Redesigning a minibinder against diadenosine hexaphosphate hydrolase

The target was diadenosine hexaphosphate hydrolase from Bacillota.

Target sequence: MMNKKKPVIMYPAVAVIIFDDQKRILLQKRADVGLWTIPAGHVEPGETVEEAAVREVYQDTGLIVDPHRLIGVYSDPESQTFEYPDGRLVQFVTSYFEAEITGGSTSKKDPSLIELEYFAPNKLPHDLLPMHPRWLVDAFSDRREAFVR

Starting binder: GKEAERARLEAEYDDLTKQVAALKAKYAEPLAGIGSPKELMSFNMHLNAIYAKGDAVEEKLEALDQ

This is the structural model for those sequences.
Amino acid sequence: MMNKKKPVIMYPAVAVIIFDDQKRILLQKRADVGLWTIPAGHVEPGETVEEAAVREVYQDTGLIVDPHRLIGVYSDPESQTFEYPDGRLVQFVTSYFEAEITGGSTSKKDPSLIELEYFAPNKLPHDLLPMHPRWLVDAFSDRREAFVR
Amino acid sequence: GKEAERARLEAEYDDLTKQVAALKAKYAEPLAGIGSPKELMSFNMHLNAIYAKGDAVEEKLEALDQ
């Protein structure tokens, strides 16, 4: 059921996939969310999408990353529109990066507030919150050009 | 009979309605403003799961009327 009483707003966001040397994916499970995700969040005024990606990874994991590959920009309304409890609708425009760890440490994170774990792509947890239906396929593509969806 | 099954399905639907209200209440303050994308996506995932159960109950209720 769509609530059409509230205006649709558009919001810039970022999401970041991080691989280890075995091509496993870093996921996080925040206690306040209760689901496994990749690092993601809003782009804030005054920062570029790359700066937002670095900040979001640091805030969630304590890791410092280089977002060296733009995998794609996801904006399709079918998968990127979300409802608020009060009926407002938002559509995200998400810049989706692959990033490499260059520093930092997860040791400063309280494990009772956030869990961090690497998962093989064929053994992803059942309680994963995907940011886009194509997020994993696009990340493993050999394509040089970013996906625009 | 059909009256007992309808009563069970209507009770299930009422419970799902209460689950929606409880979910909205849980997320009302953190999502009163813009909130975080992860909280919003989590709210939507849970909300859609409840809606899917409600759709199934509605389908069963419609089948009883035939």

Every structure here, and every verdict on whether a change strengthened, weakened or maintained binding, came from computation rather than measurement.

The first mutant changed the binder's leucine 40 to aspartate and was predicted to be very harmful. Leu40, in the second helix, had nestled against the target's Phe82, Tyr84 and Phe92, whereas the mutant could not be placed reliably on the target. Burying a charge among those aromatic rings was probably too costly. The starting design remained the running best.

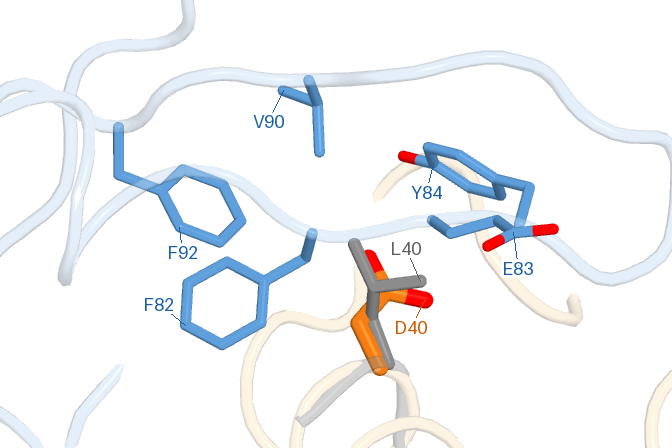
Leucine 40 to aspartate, overlaid on the earlier pose near the target's Phe82, Tyr84 and Phe92, with the old side chain gray, the new one orange and target residues blue. Throughout, dashed lines are the polar contacts of just the one model drawn; some don't hold up in repeat predictions, and the text doesn't count them.

Changing alanine 32 to tyrosine and asparagine 44 to glutamine scored far below the running best. Ala32, in the binder's loop, had hydrogen-bonded through its backbone to the target's Arg88. Asn44, in the second helix, had rested against the target's Phe82 and Glu83 and bonded to the Glu83 backbone. A longer amide might overshoot that partner, but no dependable pose emerged, and either substitution could have been responsible.

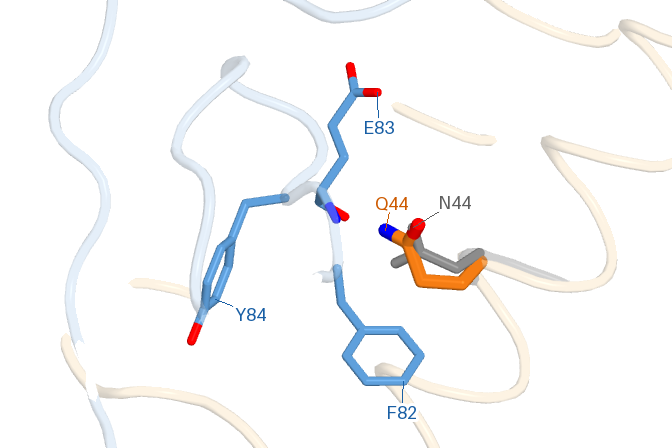
Asparagine 44 to glutamine, overlaid on the earlier pose beside the target's Phe82, Glu83 and Tyr84.

Proline 37 to methionine, together with asparagine 44 to valine, also ranked far worse. The binder's Pro37, early in the second helix, had touched the target's Gly41, His42 and Phe92. Valine has no side-chain amide to replace the hydrogen bond of Asn44, which may have mattered, though the mutant's placement was too uncertain to interpret.

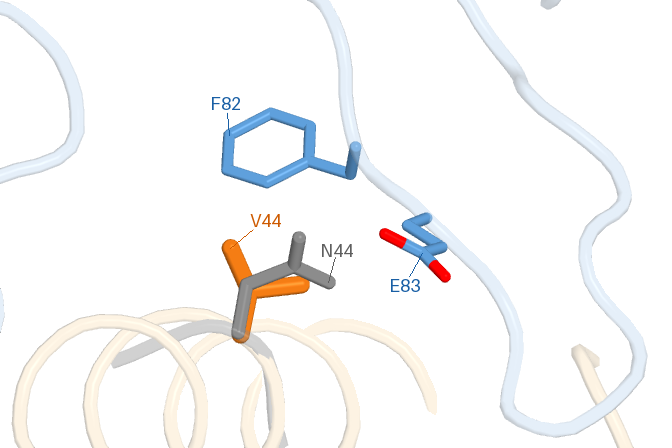
Asparagine 44 to valine, overlaid on the earlier pose next to the target's Phe82 and Glu83.

Proline 37 to leucine, on its own, was predicted to stabilize the complex greatly and became the running best. Leucine kept the contacts with the target's Gly41 and Phe92 and traded His42 for Ala40. A larger, branched hydrophobic side chain plausibly filled this spot better, as the small alanine and glycine leave room. Elsewhere, the binder's Lys38 and Tyr13 gained hydrogen bonds to the target backbone at Ala40 and Met1 respectively, while its Ser42 lost one to Val33.

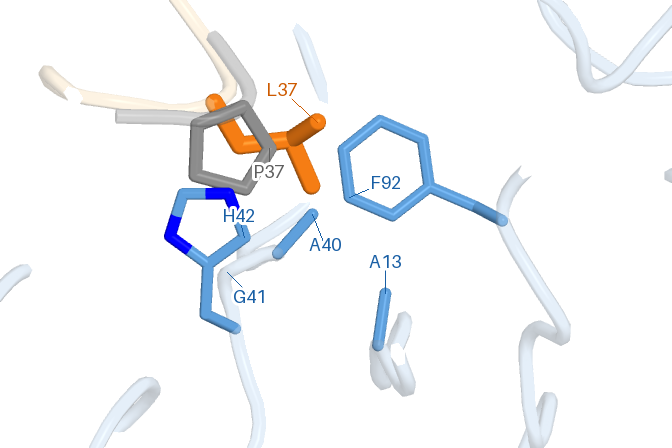
Proline 37 to leucine among the target's Ala40, Gly41, His42 and Phe92.

With leucine 40 changed to methionine, the design scored below the running best. Methionine met the same target rings, Phe82, Tyr84 and Phe92, so the contacts offered little explanation, although the binder's Tyr13 lost its new bond. Leucine's branched, less flexible shape may simply have fitted better.

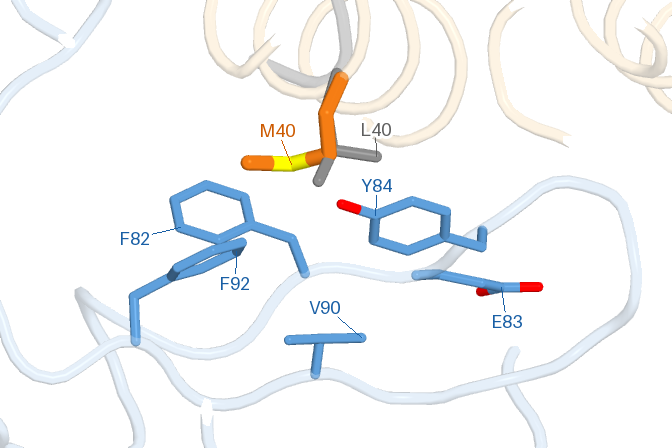
Leucine 40 to methionine beside the target's Phe82, Tyr84 and Phe92.

The next mutant combined phenylalanine 43 to glutamine with tyrosine 51 to histidine and was predicted to destabilize the complex severely. In the binder's second helix, Phe43 had lain across the target's Glu83, Tyr84 and Pro85, and Tyr51 against its Met1. No trustworthy pose remained. Both replacements were smaller and more polar, so lost hydrophobic surface was a plausible cause.

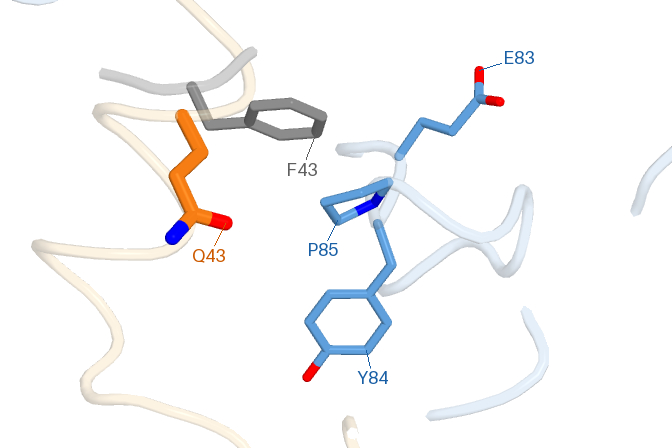
Phenylalanine 43 to glutamine near the target's Glu83, Tyr84 and Pro85.

Leucine 37 to threonine with asparagine 44 to histidine ranked much worse than the running best. Threonine gave up the target's Ala40 but hydrogen-bonded to its His42. Histidine still touched the target's Phe82 but lost both the contact and the backbone bond with Glu83. Every mutant that replaced Asn44 had fared badly, suggesting that its short amide mattered, although none changed it alone.

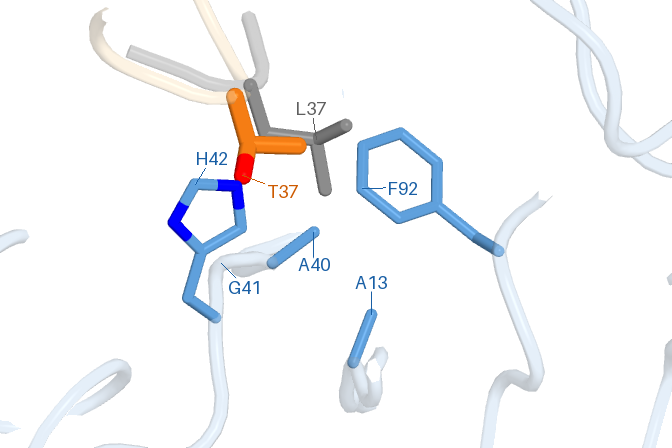
Leucine 37 to threonine with the target's Ala40, Gly41, His42 and Phe92.

Changing methionine 45 to glutamine was predicted to be harmful. From the second helix, methionine had reached the target's Leu35, Leu129 and Pro130, while glutamine reached only the leucines. The two side chains are similar in length, so the likely problem was a polar amide on a greasy patch.

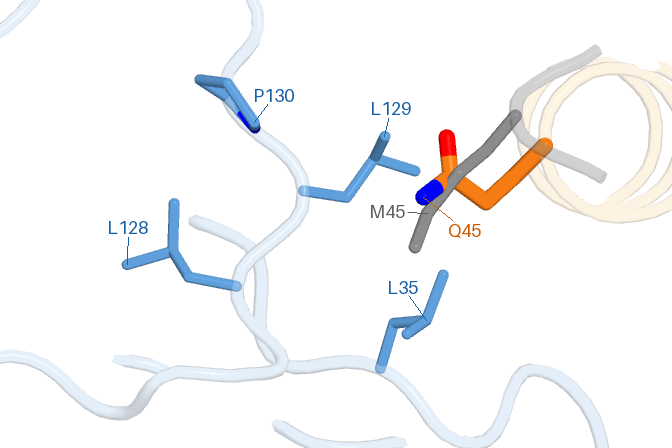
Methionine 45 to glutamine near the target's Leu35, Leu129 and Pro130.

Asparagine 48 to leucine and glutamate 58 to methionine, both in the second helix, together scored below the running best. Position 48 had no lasting contact with the target in either form. Glu58 had hydrogen-bonded to the backbone of the target's Met1, and methionine did not; the binder's Tyr13 also let go of Met1. The added hydrophobic groups apparently found nothing to cover.

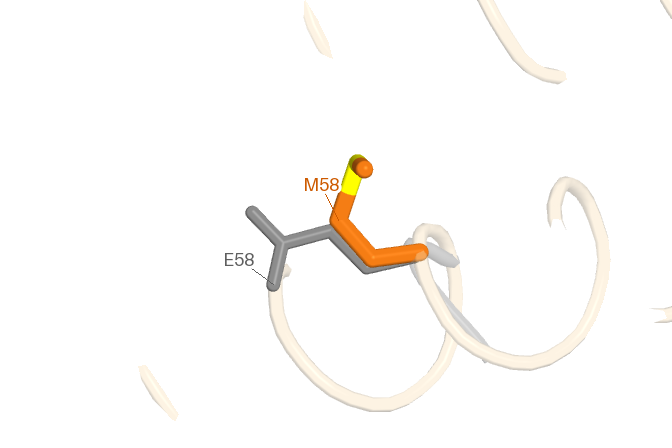
Glutamate 58 to methionine, with the old binder overlaid on the new pose and no target residue close enough to draw.

Leucine 37 to isoleucine, paired with glutamate 39 to aspartate, was predicted to be harmless but no improvement, so neither was kept. Isoleucine touched the target's Gly41, His42 and Phe92. Glu39, in the second helix, had sat near the target's similarly charged Asp32, while the shorter aspartate formed a salt bridge with its Arg30. Either both substitutions were tolerated or their effects cancelled.

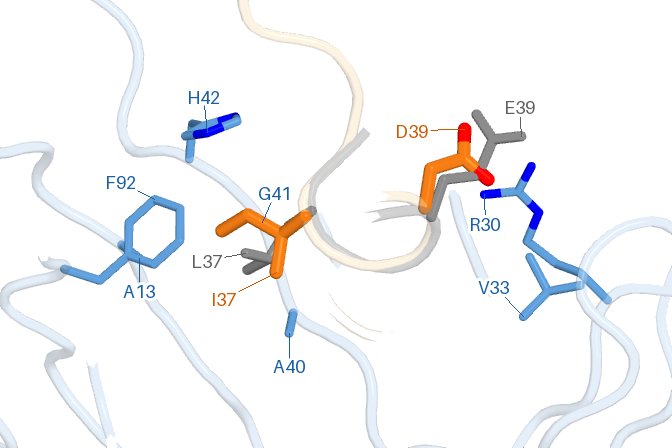
Leucine 37 to isoleucine and glutamate 39 to aspartate, with the target's Arg30, Gly41, His42 and Phe92.

A mutant carrying glycine 33 to tyrosine and serine 42 to glutamate ranked worse. Tyrosine preserved the loop's backbone bond to the target's Arg88. Ser42, in the second helix, had only grazed the target's Val33, Leu35 and Leu129, whereas glutamate pressed against Val33 and Leu35. A charge may have been unwelcome on that nonpolar surface, or the loop may have needed glycine's flexibility.

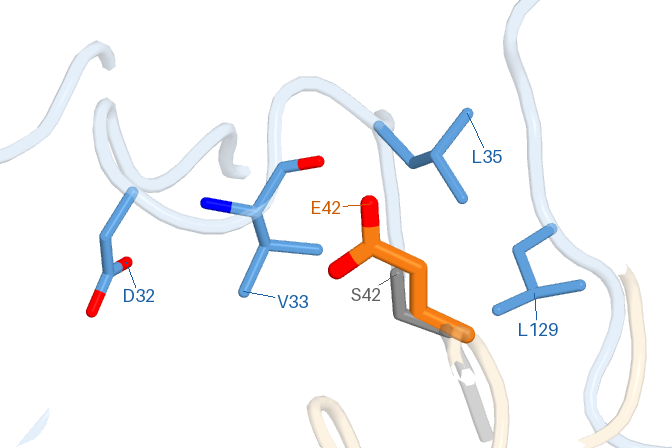
Serine 42 to glutamate near the target's Asp32, Val33, Leu35 and Leu129.

Leucine 31 to valine was predicted to be highly destabilizing. In the binder's loop, Leu31 had leaned on the target's Tyr84 and Pro85 and bonded through its backbone to Arg88. Valine made no steady contact, and the neighbouring Ala32 and Gly33 lost their bonds to Arg88 too. Leucine's extra reach seemed to anchor this whole stretch.

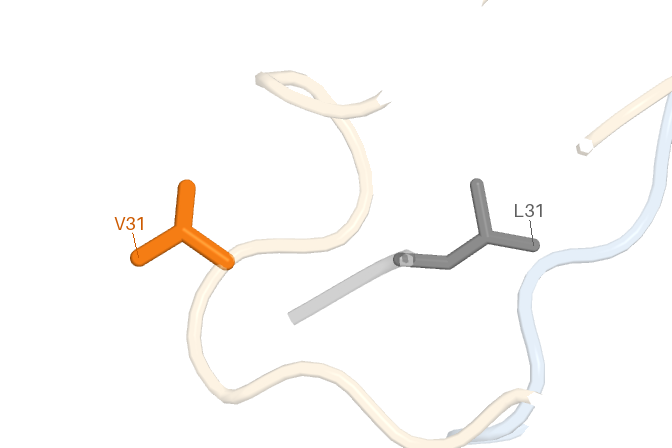
Leucine 31 to valine, with the old binder overlaid on the new pose and no target residue near enough to show.

Tyrosine 51 to tryptophan scored below the running best. The tyrosine had rested on the target's Met1, but the bulkier ring found no consistent partner, and the binder's Tyr13 lost Met1 as well. Aromatic character alone was apparently not enough here.

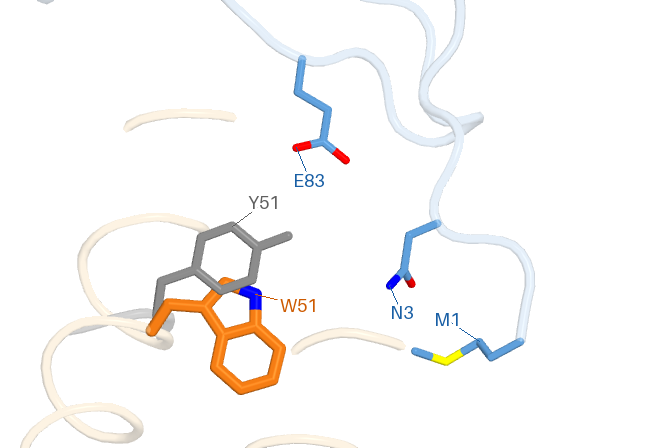
Tyrosine 51 to tryptophan, shown with the target's Met1, Asn3 and Glu83.

Isoleucine 34 to leucine with glutamate 39 to isoleucine was predicted to be helpful, and both entered the running best. In the loop, Leu34 retained the contacts with the target's Tyr11 and His42 and the backbone bond to its Tyr84. Ile39 only brushed the target's Asp32 and Val33 but removed a negative charge near Asp32. Less repulsion or a better loop fit could have explained the gain. The binder's Tyr13 lost its bond to the target's Met1 here too, so that bond appeared dispensable.

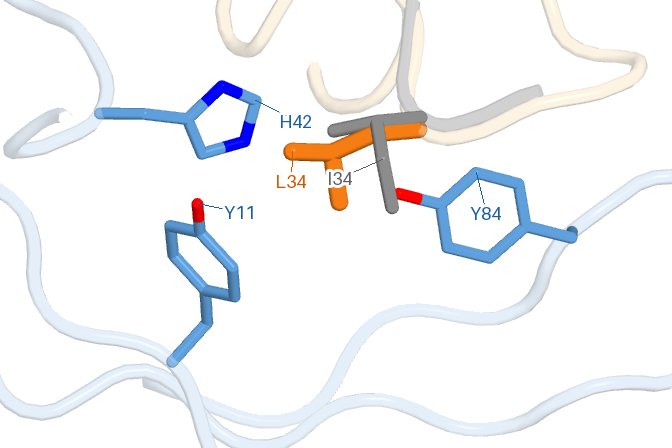
Isoleucine 34 to leucine beside the target's Tyr11, His42 and Tyr84.

Lysine 38 to threonine and serine 42 to valine together ranked better, and this mutant became the running best. Lys38, in the second helix, had formed a salt bridge with the target's Asp60 and a bond to its Ala40 backbone, but lay near its positively charged Arg30. Threonine gave up those interactions, kept the target's Thr37 and added Val33. Valine made firmer contact with the target's Leu129 than serine had. Relieved repulsion and closer nonpolar contact may both have contributed.

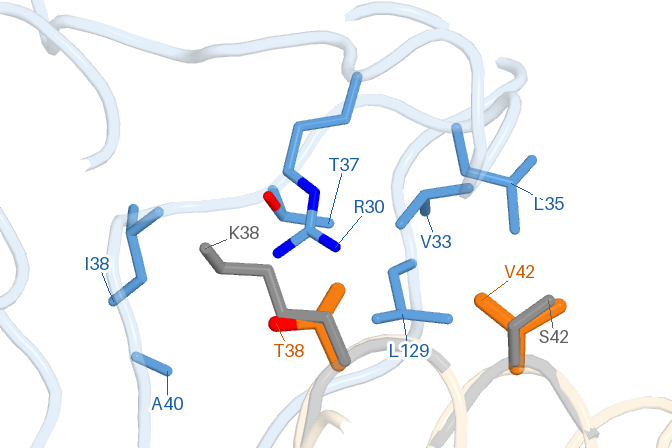
Lysine 38 to threonine and serine 42 to valine, with the target's Arg30, Val33, Thr37 and Leu129.

Isoleucine 39 to aspartate left the predicted binding about the same and was not adopted. Isoleucine had skimmed the target's Arg30, Asp32 and Val33, while aspartate again formed a salt bridge with Arg30. The bridge perhaps only repaid the cost of drawing a charge away from water. Position 39 could accept very different chemistries.

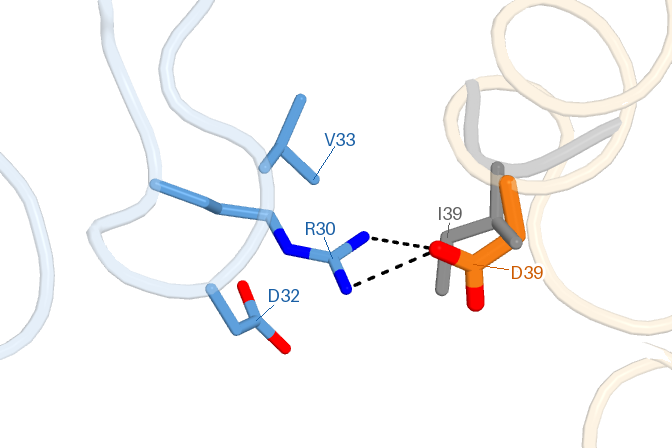
Isoleucine 39 to aspartate near the target's Arg30, Asp32 and Val33.

Threonine 38 to isoleucine scored level with the running best, so threonine stayed. Isoleucine kept the target's Val33 and Thr37 and also reached its Leu129, without predicted benefit. Both side chains are uncharged and branch close to the backbone, which may have been all this position needed.

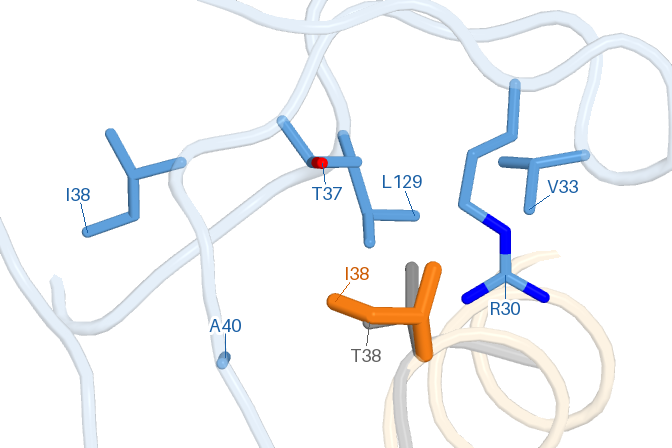
Threonine 38 to isoleucine with the target's Val33, Thr37 and Leu129.

Leucine 16 to isoleucine with phenylalanine 43 to tryptophan was predicted to destabilize the complex. Leu16, in the first helix, had touched the target's Met1, and isoleucine did not. Tryptophan still covered the target's Tyr84 and Pro85 and added a bond to the Glu83 backbone, but the binder's Lys24 lost its salt bridge with Glu83 and its contact with Pro85. The larger ring may have crowded out Lys24, though the two substitutions were not tested separately.

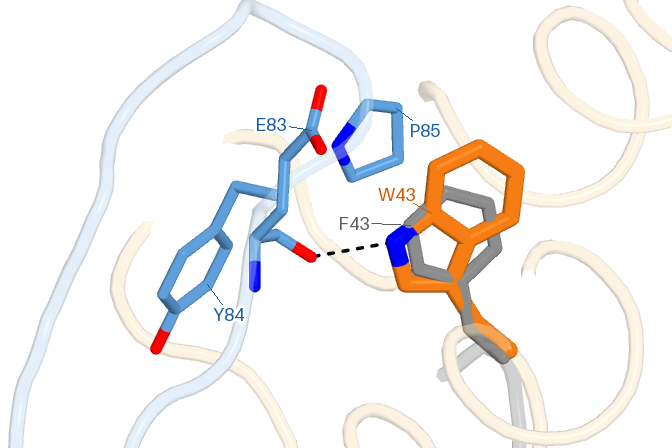
Phenylalanine 43 to tryptophan beside the target's Glu83, Tyr84 and Pro85.

The best design overall was the mutant that introduced Thr38 and Val42, also carrying Leu34, Leu37 and Ile39. It ranked far better than the starting binder, and its interface was predicted with confidence.

Final binder: GKEAERARLEAEYDDLTKQVAALKAKYAEPLAGLGSLTILMVFNMHLNAIYAKGDAVEEKLEALDQ

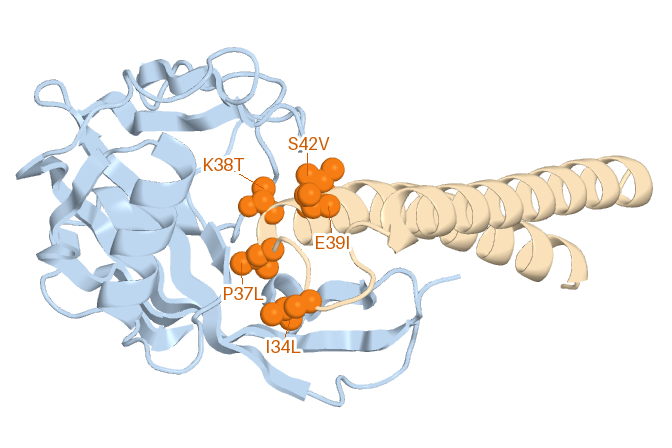
The final complex, with the target pale blue, the binder pale orange and the side chains that differ from the start as orange spheres.

For this target, the predictions favored hydrophobic side chains of closely matched shape. The clearest preferences were binder leucines at 31, against the target's Tyr84 and Pro85; at 40, among its Phe82, Tyr84 and Phe92; and at 37, over its Ala40, Gly41 and Phe92, where isoleucine may also serve. The binder's Met45 suited the nonpolar patch around the target's Leu35 and Pro130, and Tyr51 suited the target's N-terminus. Paired substitutions gave less direct support for Leu34, Phe43, a small hydrophobic residue at 42, an uncharged branched one at 38, and Asn44 bonding to the target's Glu83 backbone. Position 39 was permissive.

The predictions argued against a charge at 40, a polar amide at 45, a bulkier ring at 51, and a shorter side chain at 31 that releases the binder's loop from the target's Arg88. Extra salt bridges or hydrogen bonds did not reliably improve predicted binding, so the favored design kept its hydrophobic anchors and the backbone bonds around them.